# Swaps in an antibody Fv against a Frankia heme-binding protein

The starting design was an antibody Fv whose VH loops lay across two helical stretches of a heme-binding protein from Frankia, with VL at the edge of the site. All structures and binding effects here were predicted by computation, and none was measured.

Target: MTVSLEDARRIIAAGERYAIHLGQPVNLAVVDHAGILVAHVRMDNARLGTVDISVDRACAARASALPSRLVNHTGGELGGGEPGDDGWFRPSSAAGSGLTGAVPLWRNGLIVGAVGVSGGPTPHDEAIARAAAAAY

Starting design: VH: EVQLEESGPELVKPGASVKISCKASGYTSTADLSNWLRQKPGQGLEWIGWVLQDLTYYNEKFKDKATLTADTSSSIVYMHLSSLTSDDNAVYFCTRIPPTDDNTYWGEGTLLTVSS VL: DILMTQTPLSLPVSLGDQASISCRSSQSSLYSNGDYSIEWYLQKPGQSPTLLIYKASNRASGVPDRFSGSGSGTDFTLKISRVEAEDLGVYYCFQKGPGQKTFGAGTKLEVK

Predicted complex (target, then binder):
């Protein structure tokens, strides 16, 4: 189960609307459950050098949300981040500052992808990512 | 139909604190962008800040005056105002922008009166 | 902070006249798609503000076509082609660029 292109377009459209409401042009990227890019949008006048950051943030958010059995081959601790009530680790950045500029996408308790945002102050990037993910 | 319900008028003494609420109904969302604004009697509008879930961003003028929070399970956002003086006499508006809607919704305003 | 300077602060008109309100920002408020982050609001007495124009020139849903917004760079204008009684009130420009968001001081549109 993974995020479709149709879903990715809806996610990105919602993110662009919030970027406009916040007055902050950004790059938005959606990756699938395997961390492979599905869609990317660069808003006009987005700060140079933030294309790759938006993709990297999406990949990092997906990687931090991987279930424990994907890392369970040599007895290492379950994924990155801190344990949650549902038995999954939360990303370390979410537990600390809570501001990563990216949000994993879930369906039926399973990771299906992630959205990453870059271009503005970190609180703006994070708000845009959360709004984009809420449209999934 | 989408509606925003702000808490009713407040009359408080100088130095007190108040918590103003804004409840949304007619849709469900956990990631609304909510803004607070104020309008002093006979004056224009000032933006106070925004809240989305646990994220906040403040006008520097209000950083030490206002604290914004959200309860996404109940669709209520709050603004706590501290150390009130007569300079805080105003109508306080909330606005909300759902992630799936192009509209901005406005509350009717909450009158705050700080009397000596 | 970005300052929004509205002129005039008071605009007396006769009904049926054209009205024009100016707003100047201290910095450009350009969105990524080339649109501006400028909005215009009308506040009637005792009411919440209502959106008239977004992105400098787009009419909000339900707004009559006698309202138009224009401008570029730092200078923006709201025009009302034929003022009606329901148009009376205070008009605000608003910039919602990154970081701080600011309103102009308002323009009171009133009958001569």
């Amino acid at each position: 189960m993974t995020v479709s292109l149709e879903d990715a377009r809806r996610i990105i459209a919602a993110g662009e609307r919030y970027a406009i409401h916040l007055g902050q042009p950004v790059n938005l990227a959606v990756v699938d459950h395997a961390g492979i890019l599905v869609a990317h949008v660069r808003m006009d006048n987005a700060r140079l050098g933030t294309v790759d950051i938006s993709v990297d943030r999406a990949c990092a958010a997906r990687a931090s949300a991987l279930p424990s059995r994907l890392v369970n081959h040599t007895g290492g601790e379950l994924g990155g981040g801190e344990p949650g009530d549902d038995g999954w680790f939360r990303p370390s950045s979410a537990a600390g500052s809570g501001l990563t500029g990216a949000v994993p996408l879930w369906r039926n308790g399973l990771i299906v992808g992630a959205v990453g945002v870059s271009g503005g102050p970190t609180p703006h990037d994070e708000a845009i990512a959360r709004a984009a993910a809420a449209a999934y | 139909e989408v509606q925003l319900e702000e808490s009713g008028p407040e009359l408080v003494k100088p130095g007190a604190s108040v918590k103003i609420s804004c409840k949304a109904s007619g849709y469900t969302s956990t990631a609304d962008l909510s803004n607070w604004l104020r309008q002093k009697p006979g004056q224009g509008l000032e933006w106070i800040g925004w809240v989305l879930q646990d994220l906040t961003y403040y006008n520097e003028k209000f950083k030490d005056k206002a604290t914004l929070t959200a309860d996404t399970s109940s669709s209520i956002v709050y603004m706590h105002l501290s150390s009130l003086t007569s300079d805080d006499n105003a109508v306080y508006f909330c606005t909300r922008i759902p992630p799936t809607d192009d509209n901005t919704y406005w509350g009717e305003g909450t009158l705050l009166t700080v009397s000596s | 902070d970005i300052l929004m300077t509205q002129t005039p602060l008071s605009l007396p008109v006769s009904l049926g006249d054209q009205a024009s309100i100016s707003c100047r920002s201290s910095q450009s408020s350009l969105y990524s798609n080339g649109d501006y982050s400028i909005e215009w609001y009308l506040q009637k007495p005792g009411q919440s503000p209502t959106l008239l124009i977004y992105k400098a020139s787009n009419r909000a849903s339900g707004v009559p076509d006698r309202f138009s917004g224009s401008g570029s760079g730092t200078d923006f204008t709201l025009k009302i082609s034929r003022v009606e009684a329901e148009d009376l009130g205070v008009y605000y420009c608003f910039q919602k660029g990154p970081g701080q968001k600011t309103f102009g001081a308002g323009t009171k549109l009133e009958v001569k």

Numbering runs sequentially along each chain, not by an antibody scheme. Binder residues are marked VH or VL; the others belong to the target.

VH A31, L33, L52, I97 and P99 surrounded target Y18. VH Q53, D54 and L55 met target R130, and VH D102 paired with target R17. VL rested on target I20, H21 and G23.

## VH P99Y and VL S32Q

VH P99 packed against target Y18, A131 and A134 and made a backbone hydrogen bond to R17, while VL S32 grazed N45. These swaps were predicted to impair binding severely. No reliable pose emerged, perhaps because tyrosine was too large for the space beside the alanines.

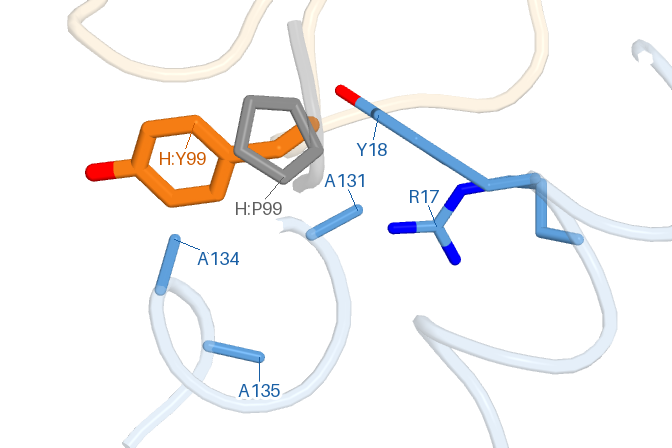
VH P99Y near target R17, Y18, A131 and A134, with the old side chain gray, the new one orange and target residues blue. Dashes in these pictures mark polar contacts in a single prediction; the text counts only contacts that most of the models share.

## VH L33K and VL G97K

VH L33 lay against target Y18 and L22, with a backbone hydrogen bond to Y18; VL G97 brushed L22 and G23. Here is what the swaps did in the prediction: they sharply lowered affinity. The complex could not be placed confidently. Burying a charge beside L22 may have been costly, though either lysine could have been responsible.

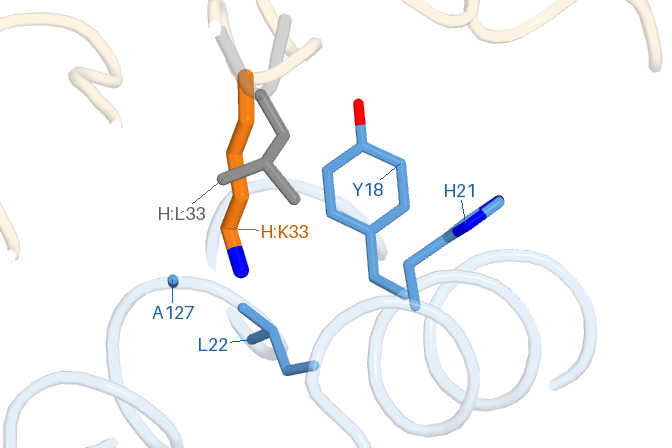
VH L33K laid onto the earlier design's pose, near target Y18 and L22.

## VH P99W/D102E and VL L30S

VH P99 sat against target Y18, VH D102 formed the salt bridge to R17, and VL L30 skimmed N45. This candidate was predicted to be a much weaker binder than the running best. Its pose was uncertain. Since glutamate kept the charge, the bulky tryptophan seemed the likelier cause.

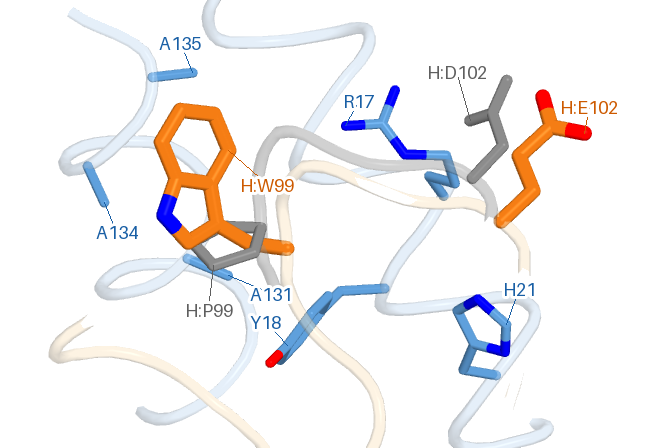
VH P99W/D102E near target R17, Y18, A131 and A134.

## VH Y57T/P99W and VL S32L

VH Y57 leaned on target H124, VH P99 fitted between Y18 and the alanines, and VL S32 just reached N45. In this model, the swaps appeared to leave the binder far worse at binding the target. No dependable contacts could be read. Crowding by tryptophan and loss of the tyrosine ring were both plausible causes.

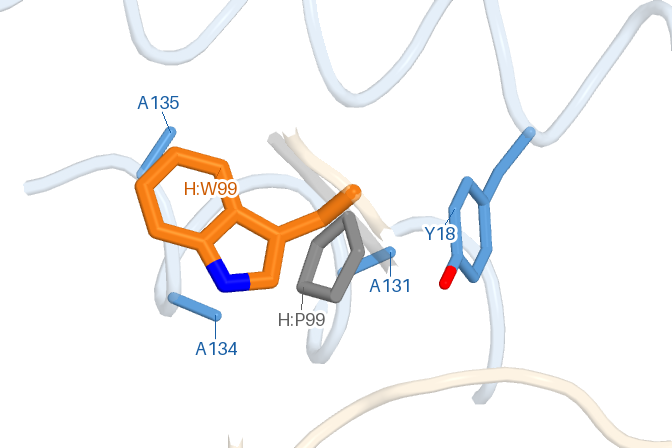
VH P99W beside target Y18, A131, A134 and A135.

## VH W50H/L52W and VL K55V

VH W50 covered target L22 and A127, VH L52 touched Y18, A127 and R130, and VL K55 met I20. The candidate's modelled grip was much looser than before, and its placement was unresolved. Shrinking one central side chain while enlarging its neighbour may have spoiled the fit around A127.

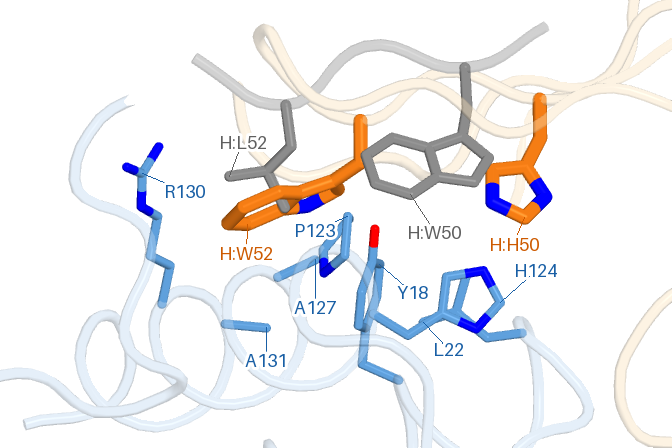
VH W50H/L52W near target Y18, L22, A127 and R130.

## VH P99S and VL P98F

These swaps replaced VH P99, against target Y18, A131 and A134, and VL P98, against G23. Afterwards, predicted affinity was far lower, with no convincing pose. Serine is small, so bulk could not explain every result at VH 99; proline's hold on the loop shape may also have mattered. The VL phenylalanine could have contributed too.

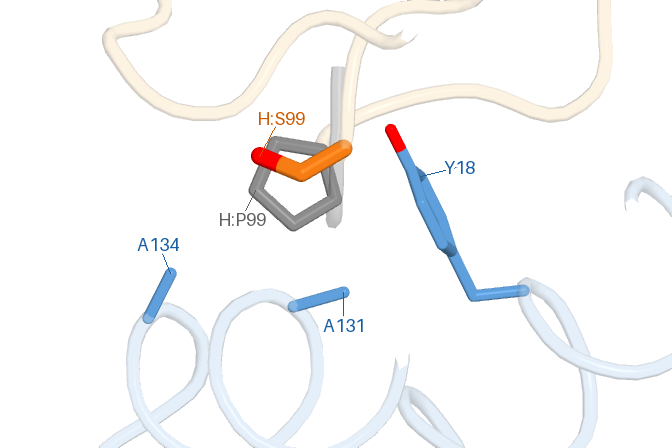
VH P99S beside target Y18, A131 and A134.

## VH Y57R and VL S32R

Arginines replaced VH Y57, on target H124, and VL S32, at the fringe of N45. The pair was predicted to weaken binding greatly. Without a trustworthy pose, lost aromatic packing could not be separated from the cost of adding long, charged side chains.

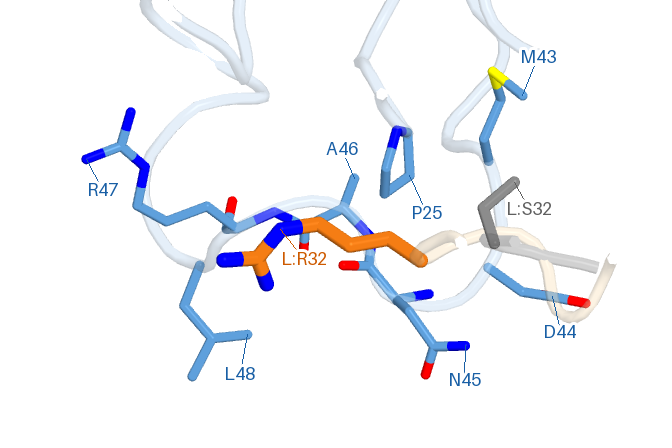
VL S32R laid onto the earlier design's pose, near target D44, N45 and R47.

## VH D54N/T104S

VH D54 formed a salt bridge with target R130, and VH T104 lightly touched H21. The computed effect was a steep drop in affinity. No pose was well supported. Asparagine keeps roughly aspartate's shape without its charge, suggesting that the salt bridge mattered, although that swap was not tested alone.

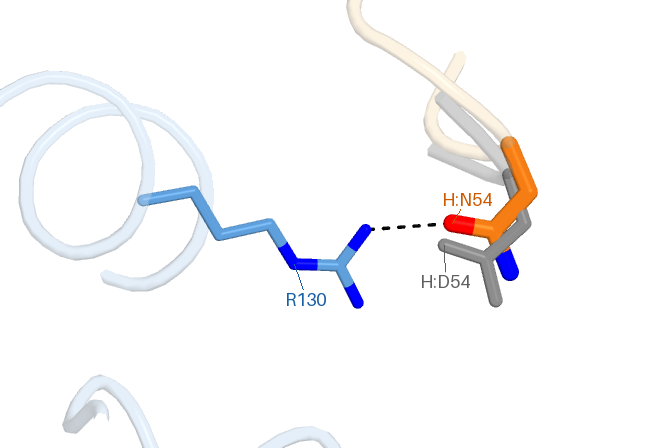
VH D54N beside target R130.

## VH P99K/D102S and VL S32R

VH P99 and D102 both engaged target R17, by backbone hydrogen bond and salt bridge respectively, while VL S32 brushed N45. The candidate was a far weaker predicted binder than the running best, still the starting design. It had no settled pose. Removing an acid and adding lysine near R17 may have turned attraction into repulsion, on top of losing the proline.

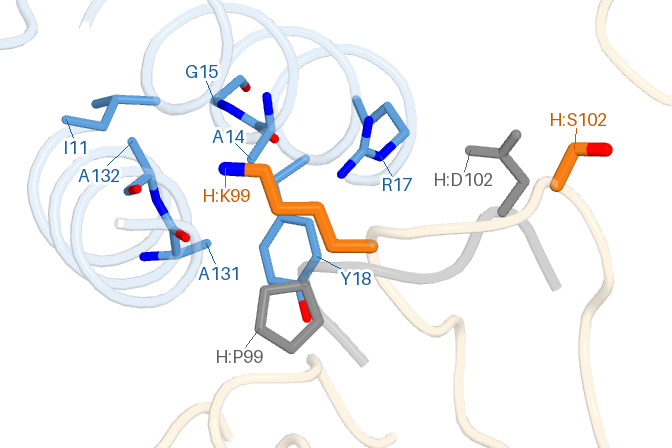
VH P99K/D102S laid onto the earlier design's pose, near target A14, R17 and Y18.

## VL Y31F/S32G

VL Y31 made only glancing contact with target G23 and N45, as VL S32 did with N45. In this model, the swaps appeared to leave the binder better at binding, and the candidate became the running best.

VL F31 packed against target Q24 and P25, VL G32 still grazed N45, and VL P98 gained a backbone hydrogen bond to H124. Losing the hydroxyl, perhaps helped by glycine's flexibility, may have let the ring settle onto the target loop.

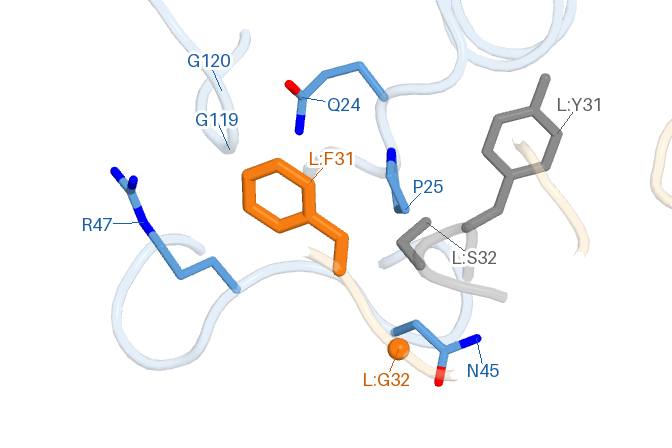
VL Y31F/S32G near target Q24, P25 and N45, with the old binder laid onto the new pose.

## VL F31Q/P98H

VL F31 lay on target Q24 and P25; VL P98 touched Q24 and made the backbone bond to H124. This candidate's predicted grip was looser than before, and it was dropped.

VL Q31 had no lasting contact, and VL H98 only skimmed G23 and Q24. VH T100 also lost its packing on A135. New contacts from VH Y57 to P123 and VL K96 to G23 apparently did not make up for the nonpolar rings.

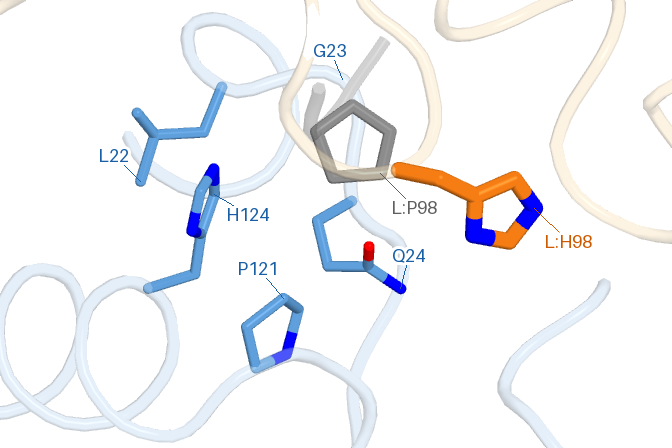
VL P98H near target G23, Q24 and H124.

## VH P99D and VL F31Y

VH P99 still nestled against target Y18, A131 and A134, and VL F31 against Q24 and P25. After the swaps, computed affinity was much lower, and no credible pose remained. The starting design had docked with tyrosine at VL 31, so suspicion fell mainly on aspartate replacing proline in a largely nonpolar spot.

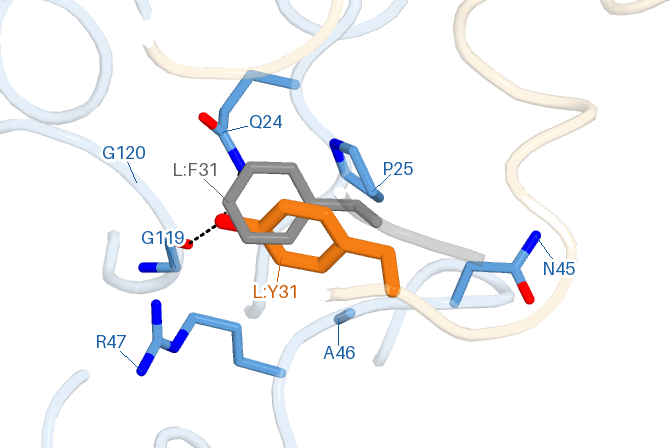
VL F31Y near target Q24, P25 and N45.

## VH D54E and VL L30P/G34S

VH D54 paired with target R130, while VL L30 and G34 had no persistent contact. The swaps were predicted to improve binding, and all were carried forward.

VH E54 kept the salt bridge. VL P30 made a backbone hydrogen bond to N45, VL S34 hydrogen-bonded to D44, and VL F31 spread onto I20 and M43. Target I20 lost its packing with VL K55 and its backbone bond with VL K96. A better-seated first VL loop may explain the gain, but no swap was isolated.

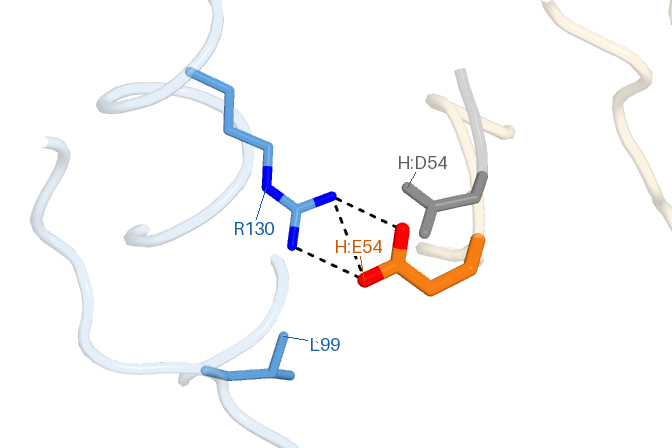
VH D54E beside target L99 and R130.

## VH D101E and VL G99S

VH D101 scarcely reached target R17, and VL G99 had no stable contact. The candidate was a stronger predicted binder than the running best and replaced it. VH E101 remained marginal at R17 and VL S99 found no steady partner, so the contacts did not explain the gain.

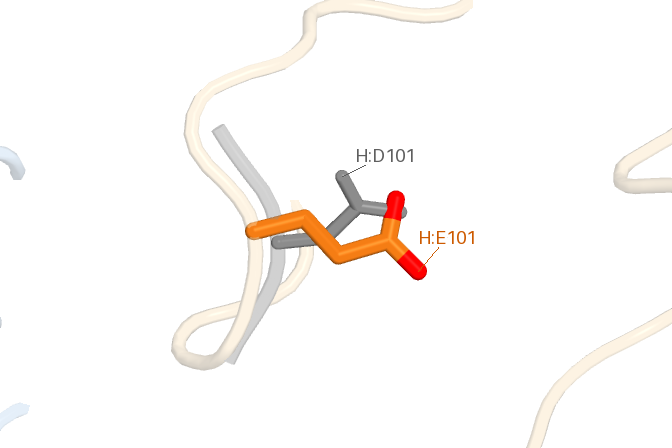
VH D101E, with no target residue close enough to be drawn.

## VH T100V and VL K96L

VH T100 grazed target R17, A134 and A135, and VL K96 rested on H21. In this model, the swaps appeared to leave binding about the same, and the running best stayed.

VH V100 packed against A135, VL L96 against I20 and H21, and VL P30 against G23, but VL K101 lost its packing on L22. These changes may have roughly cancelled.

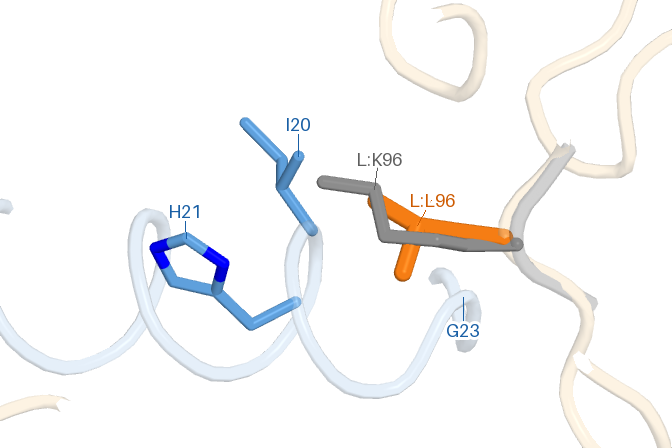
VL K96L near target I20, H21 and G23.

## VH L55S and VL P30L

VH L55 sat among target L99, E126, A127 and R130, and VL P30 made the backbone bond to N45. The candidate's modelled grip was looser than before, so it was not kept.

VH S55 traded that packing for a hydrogen bond to E126, while VH Q53 gained packing on R130. VL L30 kept the N45 bond and touched P25, but VL S34 lost its bond to D44 and VL K101 its packing on L22. Reduced hydrophobic cover, a shifted VL loop or both may have been responsible.

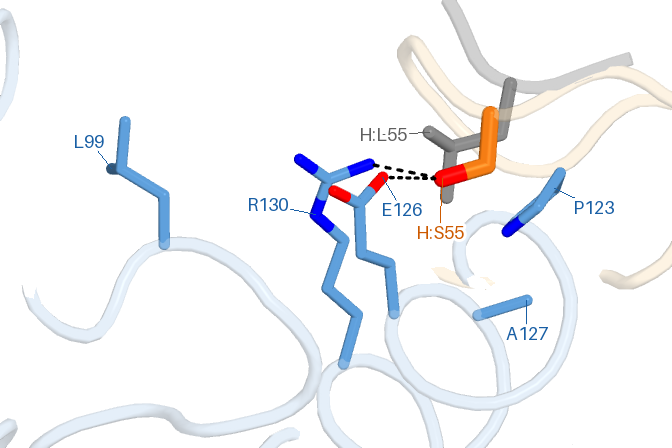
VH L55S near target L99, E126, A127 and R130.

## VH D54E/D101E and VL L30P/Y31F/S32G/G34S/G99S

The overall best carried these swaps. It was predicted to bind far better than the start, with a confidently modelled interface.

Final design: VH: EVQLEESGPELVKPGASVKISCKASGYTSTADLSNWLRQKPGQGLEWIGWVLQELTYYNEKFKDKATLTADTSSSIVYMHLSSLTSDDNAVYFCTRIPPTEDNTYWGEGTLLTVSS VL: DILMTQTPLSLPVSLGDQASISCRSSQSSPFGNSDYSIEWYLQKPGQSPTLLIYKASNRASGVPDRFSGSGSGTDFTLKISRVEAEDLGVYYCFQKGPSQKTFGAGTKLEVK

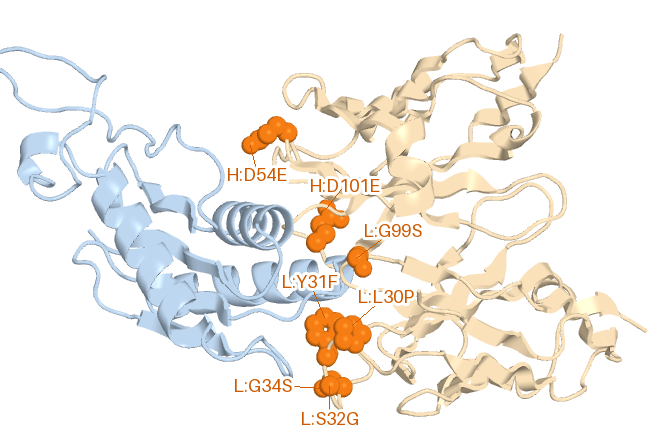
The whole final complex, with the target pale blue, the binder pale orange and side chains that differ from the start as orange spheres.

## What this target wanted from a binder

The predictions favored a close nonpolar fit around target Y18, L22 and A127, supplied by VH L33, W50, L52, L55 and P99, with VH Y57 on H124. They also favored an acid at VH 54 facing R130. On the target's loops, the preferred combination was a hydrophobic ring at VL 31 over Q24 and P25, flanked by VL P30 and G32, with a small hydrogen-bonding side chain at VL 34 facing D44.

The swaps to avoid were those that replaced VH P99, put charge or extra bulk into the nonpolar centre, neutralized VH 54, removed the ring at VH 57, or made VH 55 or VL 31 polar. Every candidate combined swaps, so each of these preferences remained an inference.